Biochemist: The target is an archaeal HNH endonuclease: MSCYHLIKIKKSTNPDKKLMAIFEDCHTDRRKTVHFGAAGMSDYTIHKDPERKKRYMTRHKSRENWRDPTSAGALSRWILWNKPGLRASIADYKKRFNL

The starting nanobody, numbered sequentially along its chain, is: QVQLQESGGGLVQAGGSLRLSCAASGRTSDILSMGWFRQAPGTEREFVAAIAVRSGRTYYADSVKGRFTISIDKAKNTVYLQMNSLKPEDTAVYYCAALTLSDDLQYSAYWGQGTQVTVSS

Predicted starting complex, target first:
């Protein structure tokens, strides 16, 4: 099982993404940067529509990467499609994955 | 603050074309995306098209795919909506929208005043 510390979540340097999460490996100084959230699309923290969130979850649930906090899918699910506020979702993501 | 100014609306016969423009001014460096929404009387405002400002990647509602094209002139912070093969059901007030994301990870949405598009049958 991989171990990472979360260093920071900030605006993405990738022009096609909203955010990036910067992680550091628990055993090395090596960093991992994951960009997530399509810049041109809405998300639950913007529209706050529970039905659109439900459809998102149905379409994406068959992918099993929601349990890996460093995957783009998990970052999108728990930060962009979790709570109706971005900062609240980031706080919940950190708590959920003990980061 | 971001200000949006739309232009290019009007009356056109079915099958015709129009080109809408939306110029953004003010604090434009935080703009993540720009796009178009529309609202016909008695309906909710609906998404039409969007563009990720930095990458140029585009997104369309199913009802307009293949007929409408969104584009951007980054130097002018201006987005365009080329509307071809217009139908009476495209009749609406078209609103430009911009979404900003601050360094504090705070979203803000800005809207233009709207421009009327009327498609006669």

Structural biologist: All the structures and binding effects here are computed rather than measured.

Biochemist: In the first trial, how does the binder with Tyr59Phe and Leu101Ala stack up against the start?

Structural biologist: Far behind in predicted binding, so the start remains our reference, the design we build on. Binder Tyr59 lies against target Gly40 and Met41, while Leu101 touches target Lys11 and shares a backbone hydrogen bond with it. The substitutions remove a hydroxyl and several nonpolar carbons, but the variant cannot be placed reliably, and neither can be blamed alone.

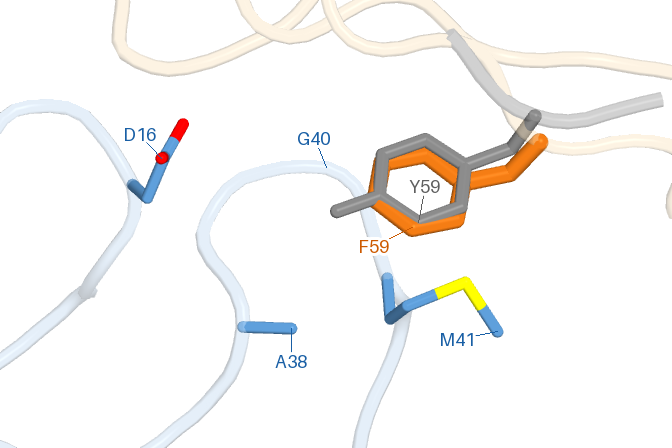
Tyr59Phe near target Gly40 and Met41, with the old side chain gray, the new one orange and target residues blue. In every panel, a dashed line is a polar contact in that particular model; the discussion ignores those that don't recur across predictions.

Biochemist: How's binding affected by Leu99Tyr with Gln106Tyr?

Structural biologist: Positively, in the prediction, and both enter the reference. In the binder's CDR3 loop, Tyr99 keeps leucine's contact with target Ile46, and Tyr106 rests against target Arg87, which glutamine only grazes. Binder Tyr107 also gains a hydrogen bond to target Lys18. The broad rings may cover more surface, though either could supply the gain.

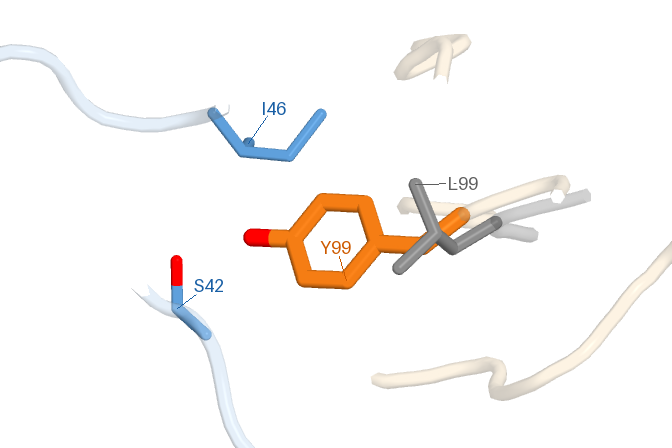
Leu99Tyr beside target Ser42 and Ile46.

Biochemist: What's the likely effect of Arg54Lys with Ala109Lys?

Structural biologist: A large predicted loss. In CDR2, Lys54 still touches target Pro15 but lacks arginine's hydrogen bond to the target's Ser12 backbone. Binder Ala109 skims target Ile46, whereas Lys109 finds no lasting partner. The missing bond or the added charge could be responsible.

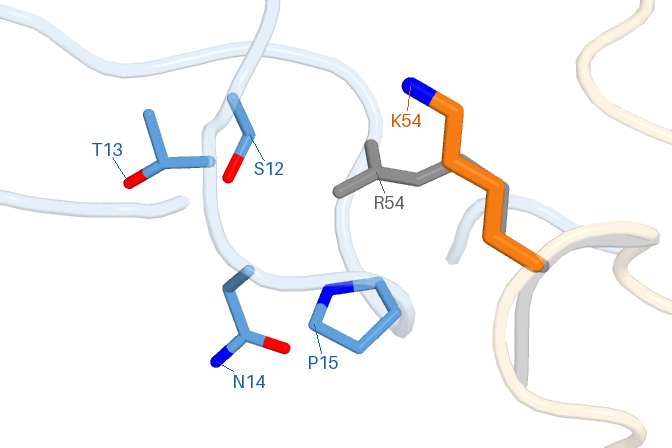
Arg54Lys beside target Ser12 through Pro15.

Biochemist: Would you expect Ala52Arg with Ser108Tyr to loosen the binder's hold?

Structural biologist: Yes, the modelled hold loosens greatly. Binder Ala52 sits against target Ala39, and Ser108 brushes target Ile46. Both replacements are much larger, so crowding is plausible, but there is no dependable pose to confirm it.

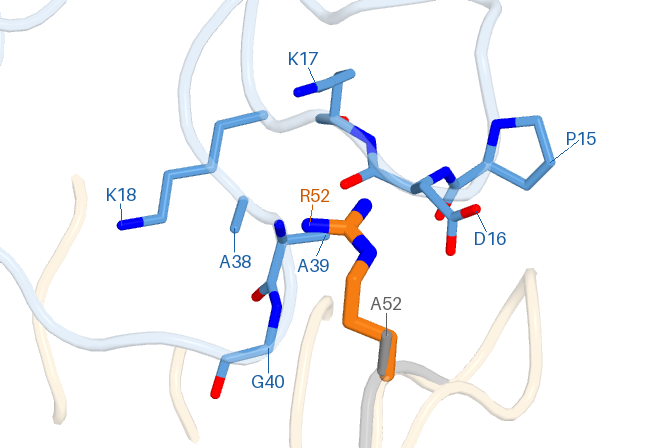
Ala52Arg, laid onto the earlier design's pose, near target Lys18 and Ala39.

Biochemist: How does Asp30Asn with Tyr59Gln compare with the reference?

Structural biologist: It is predicted to fall far behind. In CDR1, Asp30's salt bridge to target Lys11 dwindles to a glancing contact. Gln59 trades ring packing on target Gly40 and Met41 for hydrogen bonds to Ser42 and the Met41 backbone. Binder Tyr107 also loses its hydrogen bonds to target Lys18 and Asp43, and the new bonds apparently don't compensate.

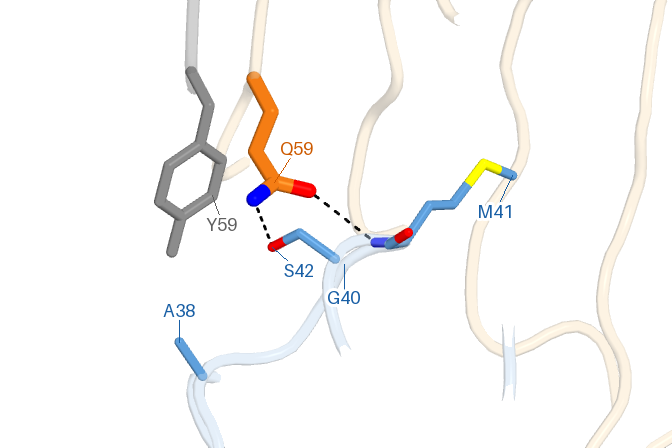
Tyr59Gln beside target Gly40, Met41 and Ser42.

Biochemist: What does Tyr59Leu alone do to binding?

Structural biologist: It sharply weakens predicted binding, leaving no trustworthy pose. Leucine is hydrophobic too, so I infer that the target's Gly40 and Met41 need something more particular to tyrosine, perhaps a flat ring against the backbone that glycine leaves exposed.

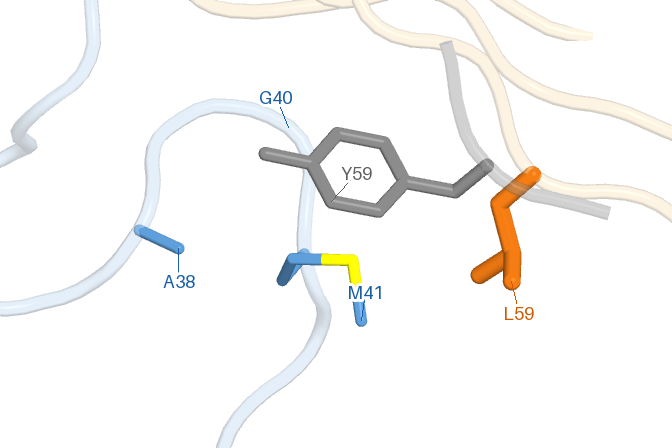
Tyr59Leu beside target Ala38, Gly40 and Met41.

Biochemist: What's likely to come of Asp103Trp?

Structural biologist: A loss in computed binding. Binder Asp103 forms a salt bridge with target Lys11, which tryptophan hardly reaches. Bulk seems a poor replacement for a complementary charge here.

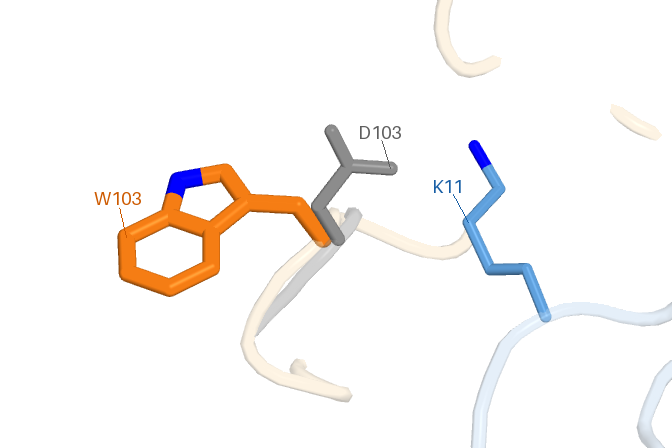
Asp103Trp beside target Lys11.

Biochemist: Would Tyr99Ser loosen the hold?

Structural biologist: Yes, the predicted hold is much weaker. Binder Tyr99 leans on Ile46 in a target helix, but serine makes no stable contact, and the binder shifts position. This site probably needs enough side chain to reach that nonpolar surface.

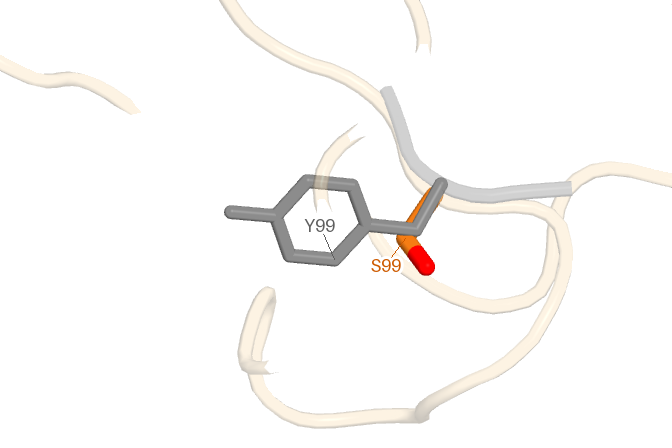
Tyr99Ser, with the old binder laid onto the new pose and no target residue close enough to draw.

Biochemist: Where does Ala50Thr with Thr100Val stand against the reference?

Structural biologist: Ahead in predicted binding, so both carry forward. Binder Ala50 only grazes target Gly40, whereas threonine, with its hydroxyl, hydrogen-bonds to that backbone. Binder position 100 has no steady target contact either way, and Tyr107 lets go of target Lys18. The new bond is an appealing explanation, but an indirect contribution from valine remains possible.

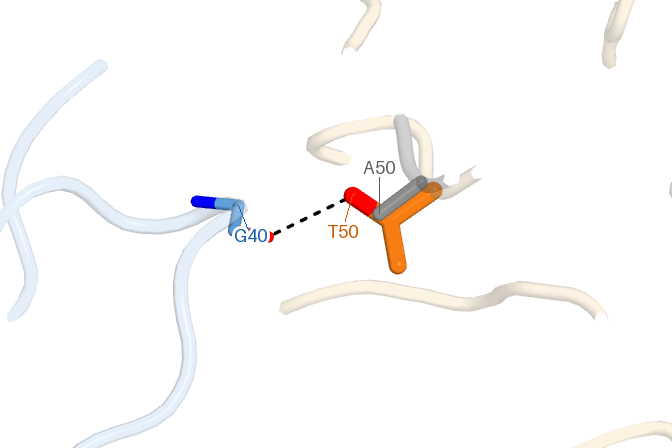
Ala50Thr beside target Gly40.

Biochemist: How's binding affected by Leu101Trp with Asp104Glu?

Structural biologist: Very negatively, by the prediction. Trp101 keeps leucine's packing against target Lys11 and Leu19 and adds Lys18, but loses the backbone hydrogen bond to Lys11. Glu104 exchanges a backbone hydrogen bond with target Arg87 for one with Lys11, plus a salt bridge to Lys10. Meanwhile, binder Asp30 and Asp103 both lose their salt bridges to target Lys11, which may outweigh the additions.

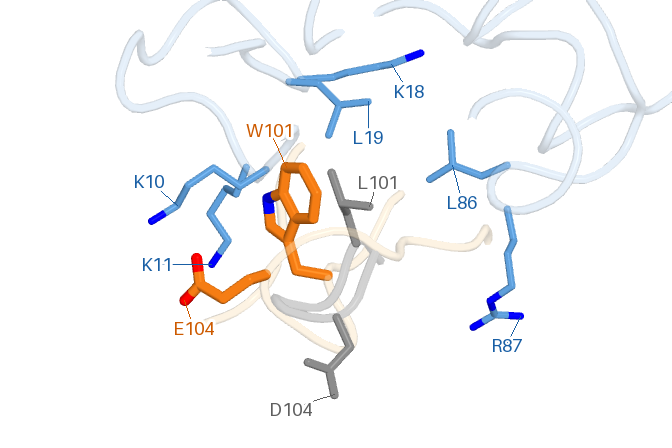
Leu101Trp and Asp104Glu among target Lys10, Lys11, Lys18, Leu19 and Arg87.

Biochemist: What's the likely effect of Tyr107Ile?

Structural biologist: A predicted gain, making this the reference. Isoleucine gives up tyrosine's hydrogen bond to target Asp43, keeps the contacts with Ile46 and Leu86, and adds Thr45. Binder Tyr99 now also reaches target Met41, and Leu101 reaches target Lys18. A compact, branched hydrophobe seems to fit these helical residues better.

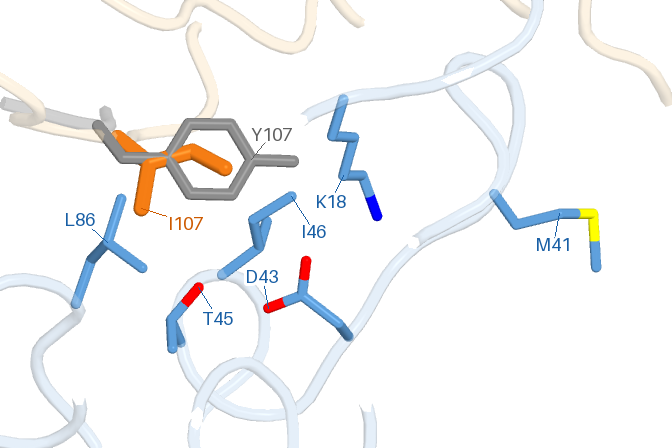
Tyr107Ile among target Asp43, Thr45, Ile46 and Leu86.

Biochemist: Would you expect Asp30Asn alone to loosen the hold?

Structural biologist: No, the computed hold is about the same, and the reference keeps Asp30. A hydrogen bond to target Lys11 replaces the salt bridge and seems to suffice. That casts suspicion on Tyr59Gln in the earlier pairing, although the surrounding binder now differs.

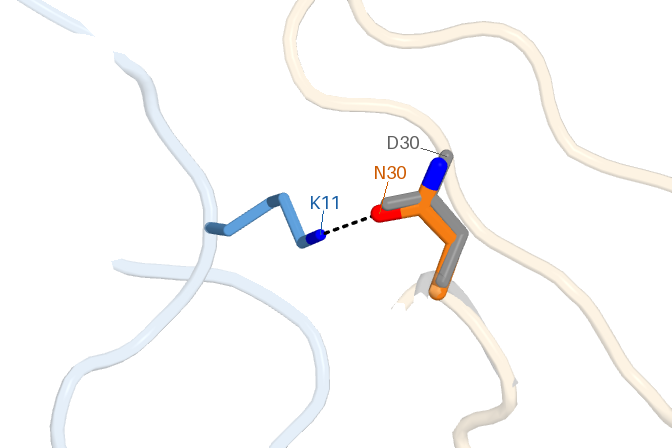
Asp30Asn beside target Lys11.

Biochemist: How does Leu32Tyr with Tyr106Arg stack up?

Structural biologist: Behind the reference, as modelled. Tyr32 retains leucine's contact with target Lys18 and adds Ala39. Arg106 still lies against target Arg87, but now two positive charges meet. Repulsion could explain the loss, as could binder Ser33 losing its hydrogen bond to the target's Ala39 backbone.

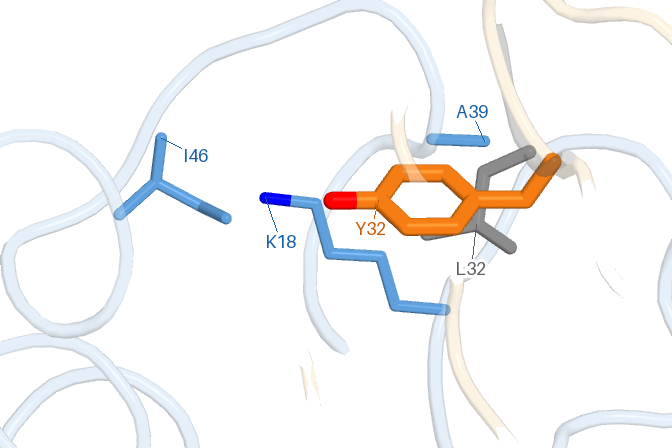
Leu32Tyr near target Lys18, Ala39 and Ile46.

Biochemist: How does binding respond to Tyr99Val with Ile107Arg?

Structural biologist: It is predicted to weaken. Val99 keeps target Ile46 but loses tyrosine's reach to Met41 and Ser42. Arg107 still touches target Ile46 and Leu86, and gains a salt bridge to Asp43 and a hydrogen bond to Thr45, yet brings its charge close to target Lys18. Reduced packing or repulsion may outweigh those bonds.

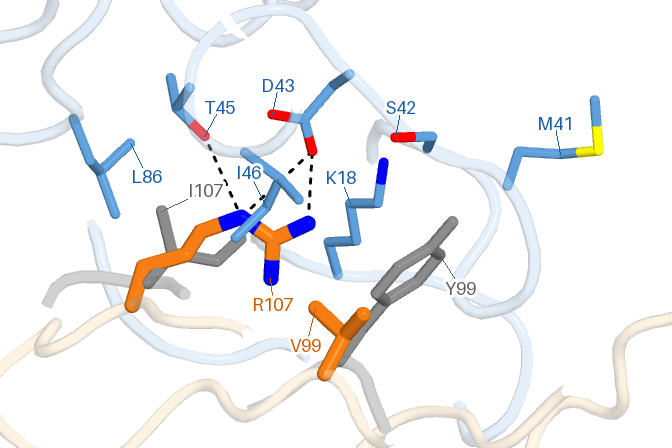
Ile107Arg and Tyr99Val among target Lys18, Met41, Asp43 and Ile46.

Biochemist: What would you expect from Leu101Arg?

Structural biologist: A large loss in predicted binding. Binder Leu101 nestles among target Lys11, Lys18 and Leu19, where the lysines' carbon stems offer nonpolar surface. Arginine would put a positive charge near theirs, though without a credible pose, repulsion is only an inference.

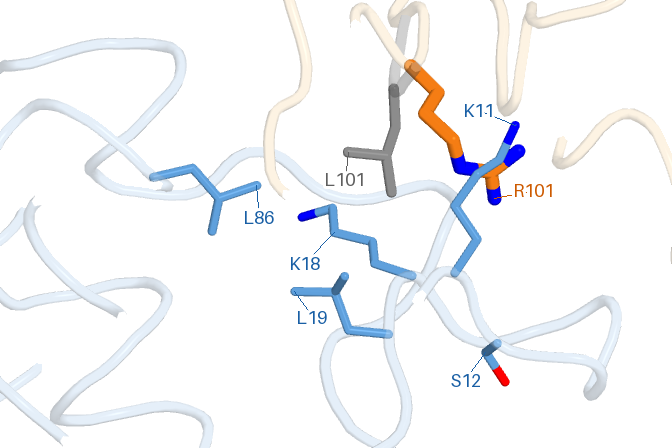
Leu101Arg, laid onto the earlier design's pose, among target Lys11, Lys18 and Leu19.

Biochemist: Would Leu32Phe with Ser55His loosen the hold?

Structural biologist: Yes, a great deal, in the prediction. Binder position 32 switches from target Lys18 to Ile46. His55 touches target Asp16 but loses serine's hydrogen bond to it and the contact with Pro15. Binder Ser33 and Tyr99 also lose contacts, suggesting that one or both rings disturb the wider fit.

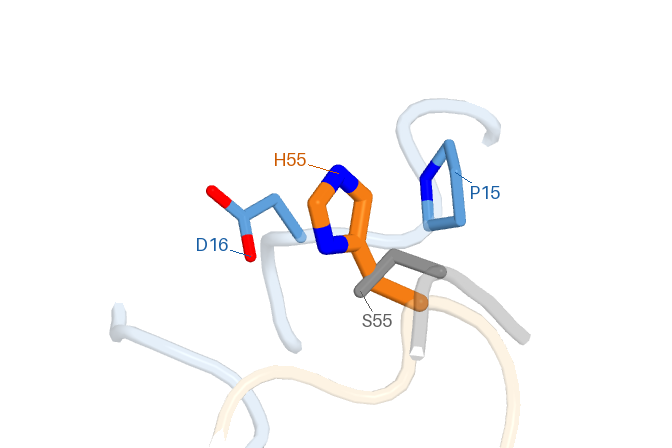
Ser55His beside target Pro15 and Asp16.

Biochemist: How does Arg54Leu with Tyr99Trp fare against the reference?

Structural biologist: Far behind in computed binding. Leucine's side chain cannot replace arginine's hydrogen bond to target Ser12, and tryptophan may be too large for tyrosine's place against target Met41, Ser42 and Ile46. The variant's placement is too uncertain for contacts to settle the cause.

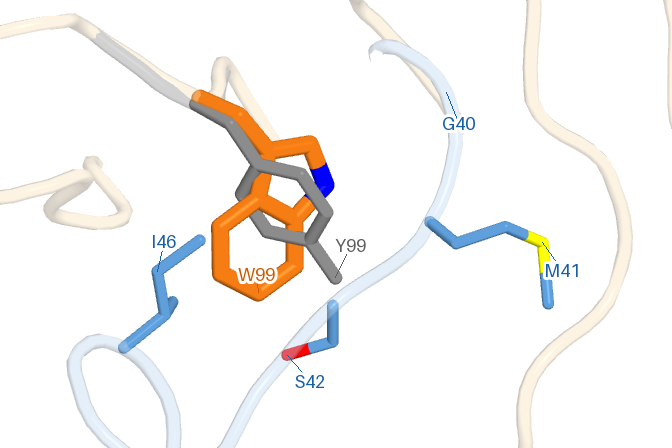
Tyr99Trp, laid onto the earlier design's pose, near target Met41, Ser42 and Ile46.

Biochemist: How's binding affected by Ser55Trp with Tyr106Glu?

Structural biologist: Negatively, as predicted. Trp55 covers target Pro15 and Asp16 without serine's hydrogen bond, and binder Arg54 loses its bond to target Ser12. Glu106 replaces ring packing on target Arg87 with a salt bridge, and binder Arg57 gains one with target Asp16. The extra charge pairs apparently don't repay the losses.

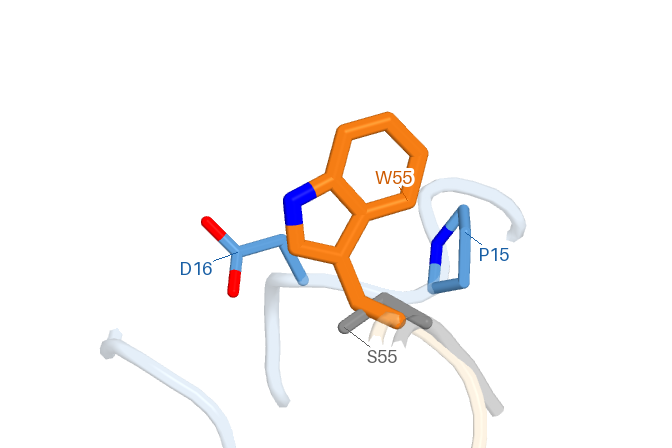
Ser55Trp beside target Pro15 and Asp16.

Biochemist: Which design comes out best overall?

Structural biologist: The one carrying Ala50Thr, Leu99Tyr, Thr100Val, Gln106Tyr and Tyr107Ile. It has a confidently modelled interface and is predicted to bind far better than the start: QVQLQESGGGLVQAGGSLRLSCAASGRTSDILSMGWFRQAPGTEREFVATIAVRSGRTYYADSVKGRFTISIDKAKNTVYLQMNSLKPEDTAVYYCAAYVLSDDLYISAYWGQGTQVTVSS

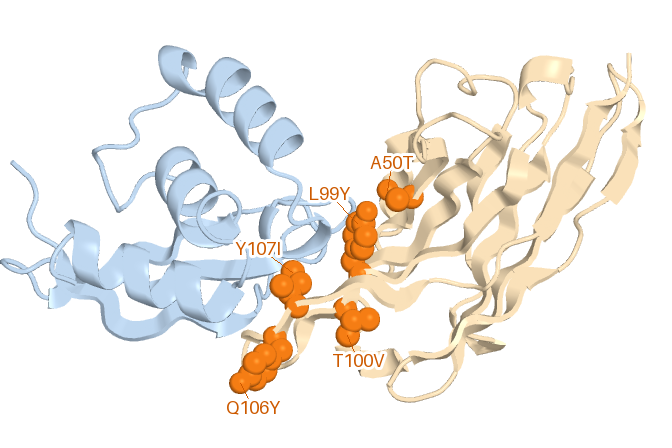
The whole final complex, with the target pale blue, the binder pale orange and side chains that differ from the start as orange spheres.

Biochemist: So what does this target want from a binder?

Structural biologist: The predictions favor well-fitted packing supported by a few polar contacts. Single substitutions give the clearest evidence: binder Tyr59 against target Gly40 and Met41, Tyr99 reaching target Ile46, a compact hydrophobe at 107 against the target's helices, uncharged Leu101 among the target's lysines, and Asp103 paired with target Lys11. Binder position 30 accepts aspartate or asparagine.

Paired substitutions suggest, less firmly, keeping binder Thr50 and Arg54 for hydrogen bonds to the target's backbone, small Ser55 for target Asp16, and an aromatic ring at 106 for target Arg87. The predictions argue against placing positive charge beside the target's lysines or Arg87, shrinking binder Tyr99, or adding bulk at binder positions 32, 52, 55 and 101. They also disfavor new salt bridges that come at the expense of existing packing and hydrogen bonds.